How does a binder cover a greasy patch without stranding the charges around it? On this target, a VapC family toxin from a type II toxin-antitoxin system in Oscillospiraceae, the site combines helical tyrosine, leucine and alanine side chains with a rim of acidic residues. The binder is a nanobody, and both chains are numbered sequentially, not by an antibody scheme.

Target: MKKVVFDTNVILNAAMGRDGSEMAQQLIQSVVDGEIAGTVTANSITDIHYIVKKRAGDEKARMVVYNVLALFDIAPVDGDACSMALNTDMSDYEDAVLAVCAAREGADYIATNDEGLIKAKGSPVTALRPGDVMKAIVDR

Starting nanobody: QVQLVETGGGLVQPGGSLRLSCTASGFTFSDQHTTWYRQAPGKQRELVAVILKVRDLTNYTDSVRGRFTISRDNTKNMVYLQMNSLKPEDTAVYYCNVKGNSSWGQGTQVTVSS

Backbone model:
Amino acid sequence: MKKVVFDTNVILNAAMGRDGSEMAQQLIQSVVDGEIAGTVTANSITDIHYIVKKRAGDEKARMVVYNVLALFDIAPVDGDACSMALNTDMSDYEDAVLAVCAAREGADYIATNDEGLIKAKGSPVTALRPGDVMKAIVDR
Amino acid sequence: QVQLVETGGGLVQPGGSLRLSCTASGFTFSDQHTTWYRQAPGKQRELVAVILKVRDLTNYTDSVRGRFTISRDNTKNMVYLQMNSLKPEDTAVYYCNVKGNSSWGQGTQVTVSS
Repeated sequence: MKKVVFDTNVILNAAMGRDGSEMAQQLIQSVVDGEIAGTVTANSITDIHYIVKKRAGDEKARMVVYNVLALFDIAPVDGDACSMALNTDMSDYEDAVLAVCAAREGADYIATNDEGLIKAKGSPVTALRPGDVMKAIVDR
Repeated sequence: QVQLVETGGGLVQPGGSLRLSCTASGFTFSDQHTTWYRQAPGKQRELVAVILKVRDLTNYTDSVRGRFTISRDNTKNMVYLQMNSLKPEDTAVYYCNVKGNSSWGQGTQVTVSS
């Protein structure tokens, strides 16, 4: 079973139903169906709650967090991850923390819409857009 | 090997009630978050209700809130979905599952029709 770490922006894109969210929703459906193992980092949970609450209120934010906890593994973000992120060649520290956490979880891919993370040098885990993750899962 | 069995579905008139049951082998429901899903013909499987392992906290999708109740009986290792005030829109095959399990049960058909 392939393991995919989901960047916050992919979860939000799917949950908010914006234009162009179809591939994020399909990739998350693969998690729902048990075809892939989905993971989010613990700090992504707090970001998701904050953003959804601001846009759609507390009840919706709680519903999205409950669904994420039910469907996804939660990767810890601890002091070792923060230290290891400084040892990457990645220029964006937040992306480095995510990539280190993904590596510790044994992730095959990071799903993200962030071009900086997709093109980042020195990442221990390949980062792809949701549609490209879907293709990589099928081709392998 | 995890195995899930859903029971309690049937044909019911609008406004009626059904109680679904979920049994499992190979794990304990108190160790996992458990989710009820449903799948209508031609649609993707959608989340209906969740019960967390922590203090049995629960939540529901908007369309069932106030009508459906998820519960867990740890002594019997069972999870339930009480469905009240059923509507034709609730017609679907209902499944229970836990995170990371790709071995779905057969589901139980719920049909709400006059």

All structures and outcomes here are computed, not measured, with each effect judged by comparing predicted interfaces. Every mutant is built on the baseline, the best design so far, and its replacements are kept only if it does better.

Problem: In the binder's CDR3 loop, Lys99 rests against the target's Leu71 and Phe72 and forms a salt bridge with its Asp73, while Ser102 touches target Gly34. What does Lys99→Pro + Ser102→Thr do?

Solution: The mutant roughly ties with the baseline in silico and is set aside. Pro99 only grazes the target, while Thr102 touches target Met1 as well as Gly34. Elsewhere, binder Thr35 and Arg45 gain packing, but His33 loses its contact, Arg65 a salt bridge and Trp104 a hydrogen bond. Gains and losses may cancel.

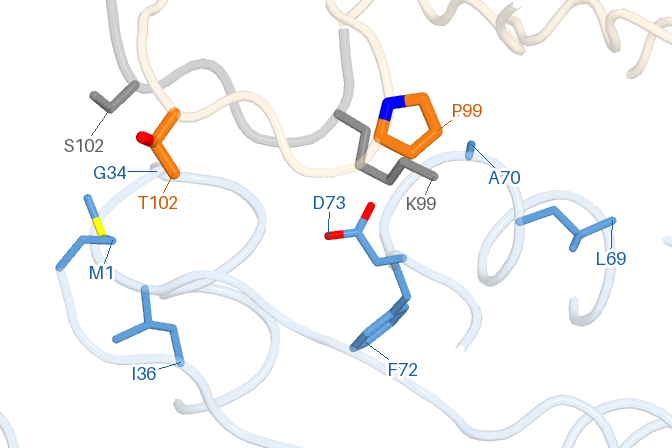
Lys99→Pro + Ser102→Thr, with old side chains gray, new ones orange and target residues, including Met1, Gly34 and Asp73, blue. These views use one predicted model apiece and draw its polar contacts as dashes; the text counts only contacts that most of the models share.

Problem: His33, in CDR1, sits against target Ala70. How does His33→Leu fare?

Solution: It underperforms. The complex cannot be modelled with confidence, so there are no reliable contacts to explain why.

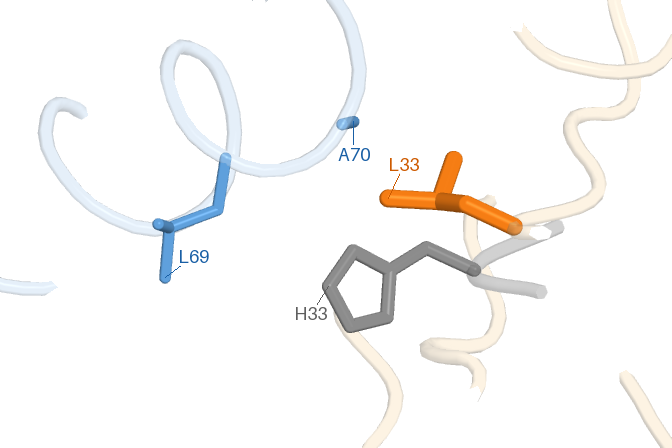
His33→Leu beside target Leu69 and Ala70.

Problem: Leu57, in CDR2, leans on target Tyr66. What follows from Leu57→Gly?

Solution: This mutant outperforms the starting design and becomes the baseline. Gly57 hardly reaches Tyr66, so added contact is not the explanation. Glycine may relieve crowding near the ring or let the loop bend more comfortably.

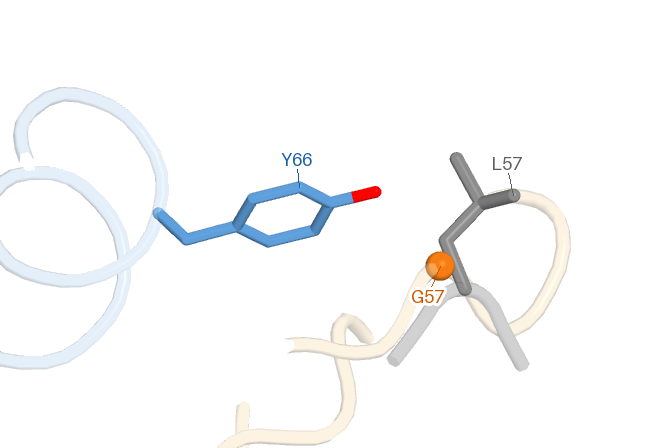
Leu57→Gly next to target Tyr66.

Problem: Asn59, also in CDR2, now contacts target Met63 and Tyr66. What is the effect of Asn59→Ser?

Solution: Serine outperforms asparagine in silico and is carried forward. It keeps Tyr66 and gives up Met63, while binder Trp104 picks up target Val32. A shorter polar side chain plausibly lets the nanobody settle better against the helix.

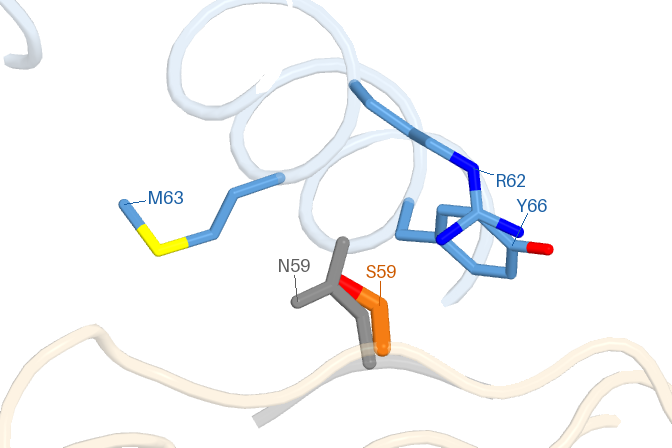
Asn59→Ser with target Arg62, Met63 and Tyr66.

Problem: Gly100, in CDR3, only brushes target Met1 and Gly34. What happens with Gly100→Asn?

Solution: The replacement outperforms the baseline and joins it. Asn100 lies against target Ala37 and hydrogen bonds to target Asp73. An amide is a good donor for a carboxylate, and these gains probably outweigh the packing lost by binder Lys99 on target Phe72 and binder Trp104 on target Val32.

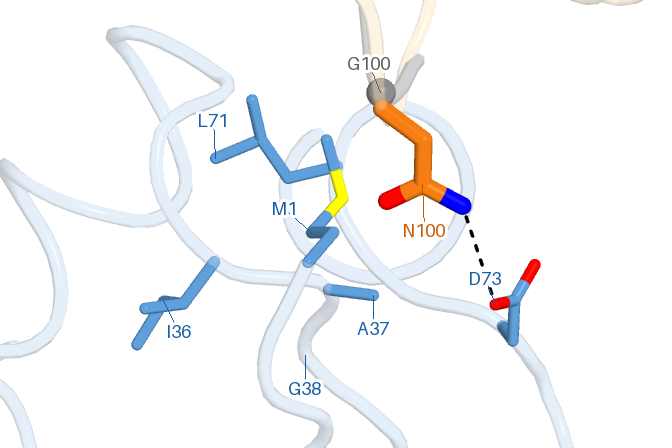
Gly100→Asn among target residues including Ala37 and Asp73.

Problem: Binder Gly57 makes only glancing contact with target Tyr66. How does Gly57→Trp compare?

Solution: It underperforms by a wide margin, although tryptophan does pack against Tyr66. Both leucine and tryptophan touch that ring and both trail glycine, suggesting that space or backbone freedom matters more here than contact.

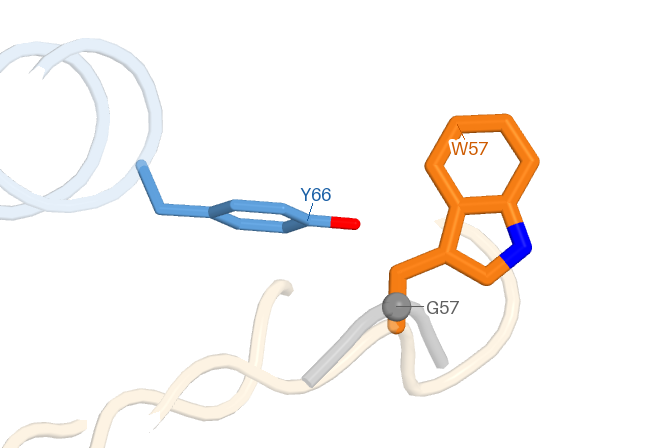
Gly57→Trp beside target Tyr66.

Problem: Binder Lys99 lies along target Leu71 and pairs with target Asp73. What comes of Lys99→Leu?

Solution: In silico, the mutant underperforms heavily. Leu99 touches target Leu71, Phe72 and Asp73, but the salt bridge is gone, and binder His33 loses target Leu69. The earlier proline mutant also lacks that bridge yet ties, albeit in a different background and with a second replacement. The penalty may therefore come partly from pressing a hydrocarbon against an unpaired carboxylate, which proline scarcely reaches.

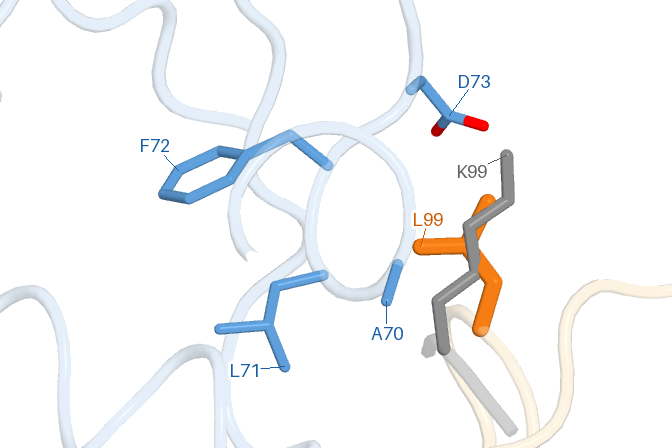
Lys99→Leu with target Ala70, Leu71, Phe72 and Asp73.

Problem: Leu52, in CDR2, spans target Tyr66 and Leu69. Where does Leu52→Trp lead?

Solution: The result falls far below the baseline. Trp52 contacts target Leu69 and Ala70 but leaves Tyr66, and binder His33 loses Leu69. New contacts from binder Tyr37 and Lys99 do not make up the difference. The indole is probably too large to sit where leucine does.

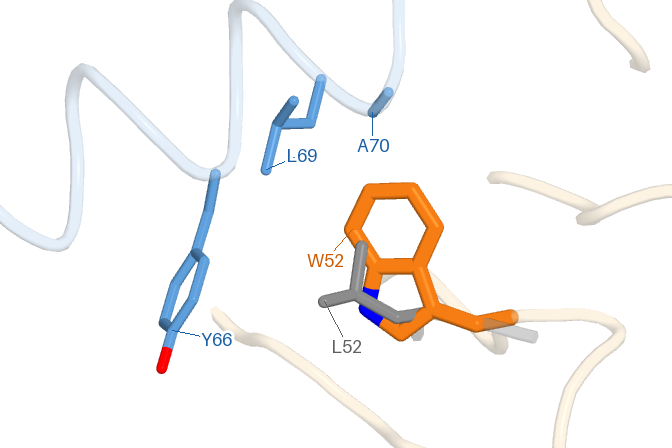
Leu52→Trp against target Tyr66, Leu69 and Ala70.

Problem: In CDR1, Gln32 has no lasting contact with the target, and Thr35 just grazes target Ala70. What does Gln32→Lys + Thr35→Pro bring?

Solution: The pair outperforms the baseline, and both are kept. Pro35 nestles against Ala70 and binder Tyr37 regains target Leu71, though binder Ser102 loses target Gly34. Lys32 finds no steady partner. Proline's nonpolar ring may suit the alanine methyl, and lysine may complement the acidic rim from a distance, but their contributions cannot be separated.

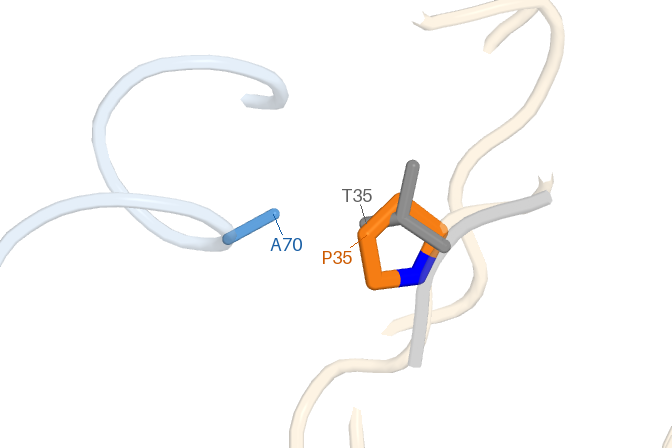
Thr35→Pro beside target Ala70.

Problem: Val50, in CDR2, sits against target Tyr66 and Ala70. How does the design respond to Val50→Ser?

Solution: It underperforms severely in silico. Ser50 scarcely reaches either residue, and binder Pro35 and Leu47 lose their packing on target Ala70 and Leu71, respectively. A small hydroxyl side chain likely leaves this hydrophobic center underfilled, loosening its neighbors too.

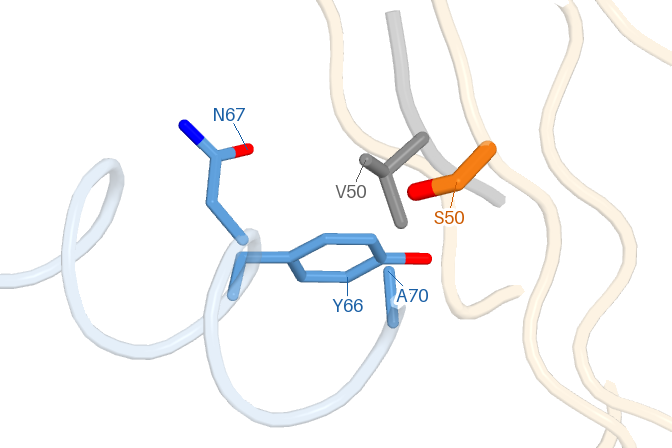
Val50→Ser with target Tyr66, Asn67 and Ala70.

Problem: Binder Leu52 still bridges target Tyr66 and Leu69. What about its isomer, through Leu52→Ile?

Solution: Isoleucine underperforms leucine. It holds Tyr66 but loses Leu69, presumably because branching closer to the backbone puts the same bulk in a less useful place.

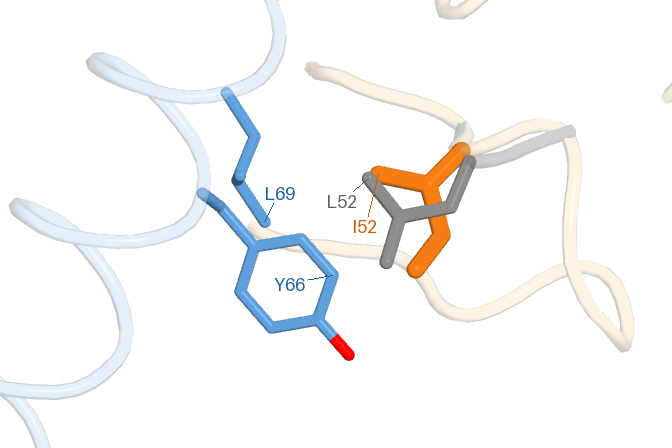
Leu52→Ile near target Tyr66 and Leu69.

Problem: Binder Lys99 engages target Leu71 and Asp73, while binder Asn101 skims target Asp33 and Gly34. What results from Lys99→Tyr + Asn101→Ala?

Solution: This mutant greatly underperforms, and its placement on the target is uncertain. A bulky, uncharged side chain near Asp73 could be the trouble, as with Leu99, but neither replacement can be blamed alone.

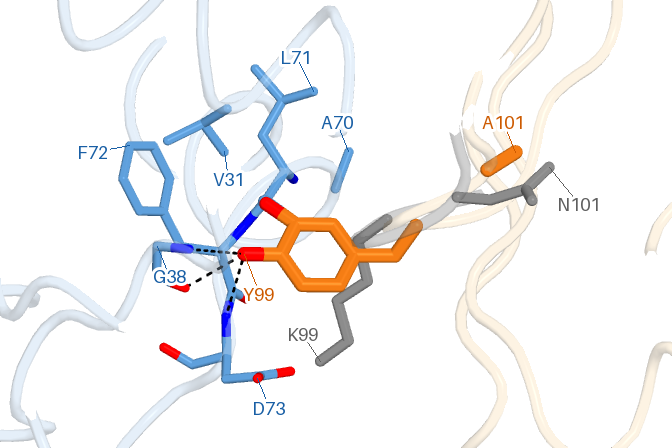
Lys99→Tyr + Asn101→Ala with target residues including Leu71, Phe72 and Asp73.

Problem: Binder Ser59 touches target Tyr66. How does Ser59→Leu turn out?

Solution: The baseline outperforms it by a long way. No dependable arrangement of the complex emerges, so contacts offer no explanation. Since serine also beats asparagine, room may simply be limited here.

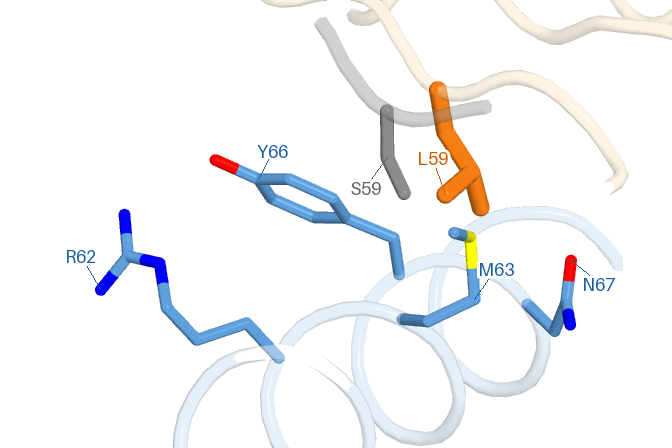
Ser59→Leu with target Arg62, Met63, Tyr66 and Asn67.

Problem: With binder Leu52 contacting target Tyr66 and Leu69, what does Leu52→Val change?

Solution: Valine underperforms sharply in silico. Like isoleucine, it keeps Tyr66 and misses Leu69, and having one carbon fewer may explain its larger deficit. Of the four residues tried here, only leucine reaches both.

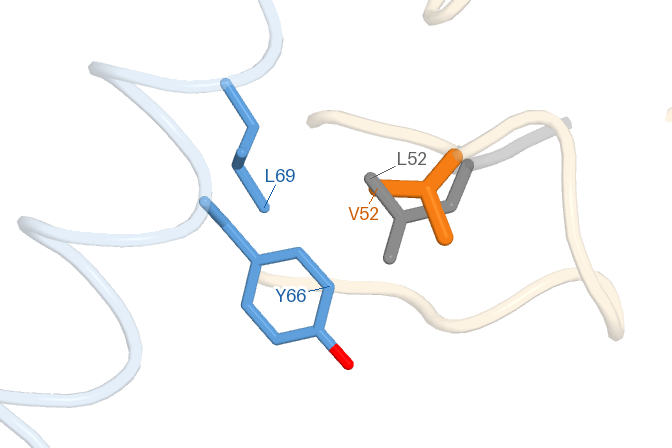
Leu52→Val beside target Tyr66 and Leu69.

Problem: Asn101, in CDR3, lies at the very edge of contact with target Asp33 and Gly34. What is the verdict on Asn101→Ser?

Solution: The mutant underperforms. Ser101 is just as marginal a partner for those residues, so the contacts do not account for the result. An effect on loop shape is possible.

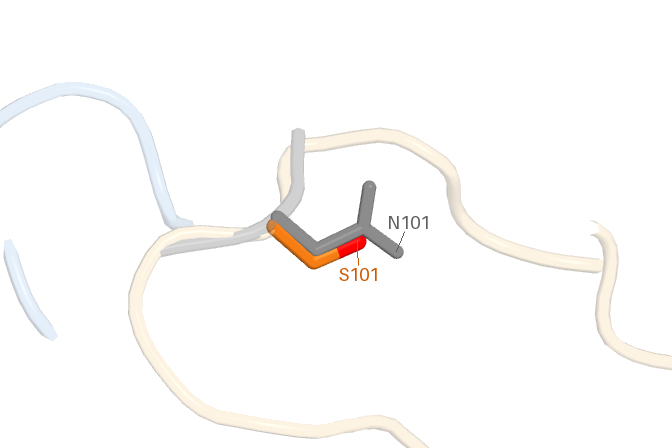
Asn101→Ser, with no target residue near enough to draw.

Problem: Binder Asn100 rests on target Ala37 and hydrogen bonds to target Asp73. How does Asn100→Arg perform?

Solution: It underperforms by a large margin. Arg100 keeps Ala37 and forms a salt bridge with Asp73, but binder Arg45 loses its backbone hydrogen bond to target Gln29. Fitting a long cation beside Lys99, which already pairs with that aspartate, may shift the nanobody unfavorably.

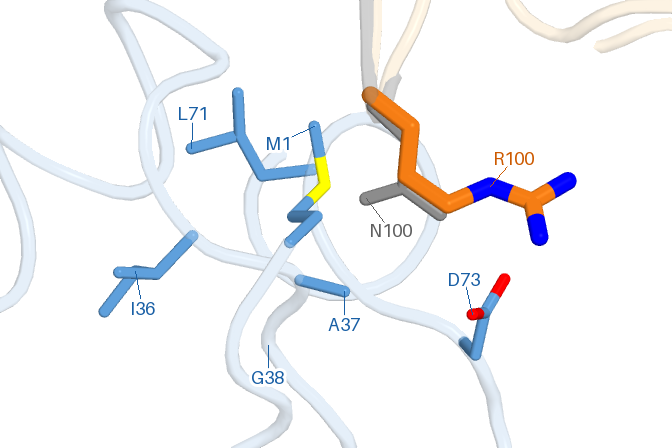
Asn100→Arg among target residues including Ala37 and Asp73.

The best design overall carries Gln32→Lys + Thr35→Pro + Leu57→Gly + Asn59→Ser + Gly100→Asn. It far outperforms the starting nanobody in silico, and its interface is predicted with confidence.

Final nanobody: QVQLVETGGGLVQPGGSLRLSCTASGFTFSDKHTPWYRQAPGKQRELVAVILKVRDGTSYTDSVRGRFTISRDNTKNMVYLQMNSLKPEDTAVYYCNVKNNSSWGQGTQVTVSS

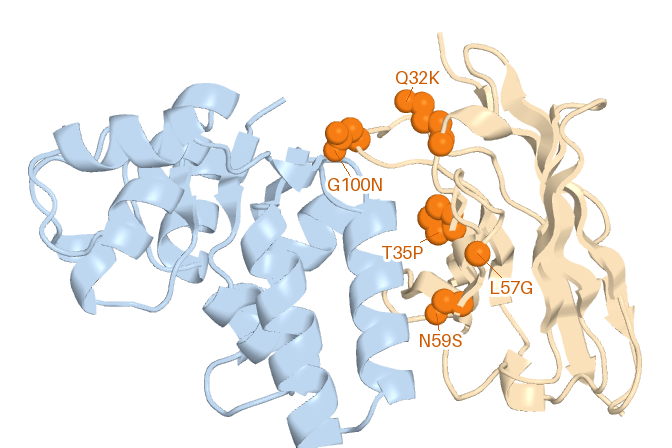
The final complex, with the target pale blue, the binder pale orange and side chains that differ from the start as orange spheres.

The predictions favor a closely fitted, largely nonpolar cover for the target helix bearing Tyr66, Leu69, Ala70 and Leu71. Binder Val50 and Leu52 supply its center, joined by His33, Pro35 (tested only together with Lys32) and the framework's Tyr37 and Leu47. Beside target Tyr66, they favor small binder residues: glycine at 57 and serine at 59.

At the rim, the modelled interface gives the acids partners. Target Asp73 takes a salt bridge from Lys99 and a hydrogen bond from Asn100. Framework residues, never varied here, do the rest: Arg65 meets target Glu59, Arg45 and Trp104 meet target Asp33, and Gln44 and Arg45 meet target Gln29.

On the binder, the predictions argue against bulk at 57 or 59, a small polar residue at 50, reshaping Leu52, large uncharged side chains at 99 and arginine at 100. They also prefer His33 to leucine and Asn101 to serine. At this site they favor side chains that fit, even over ones that add a contact.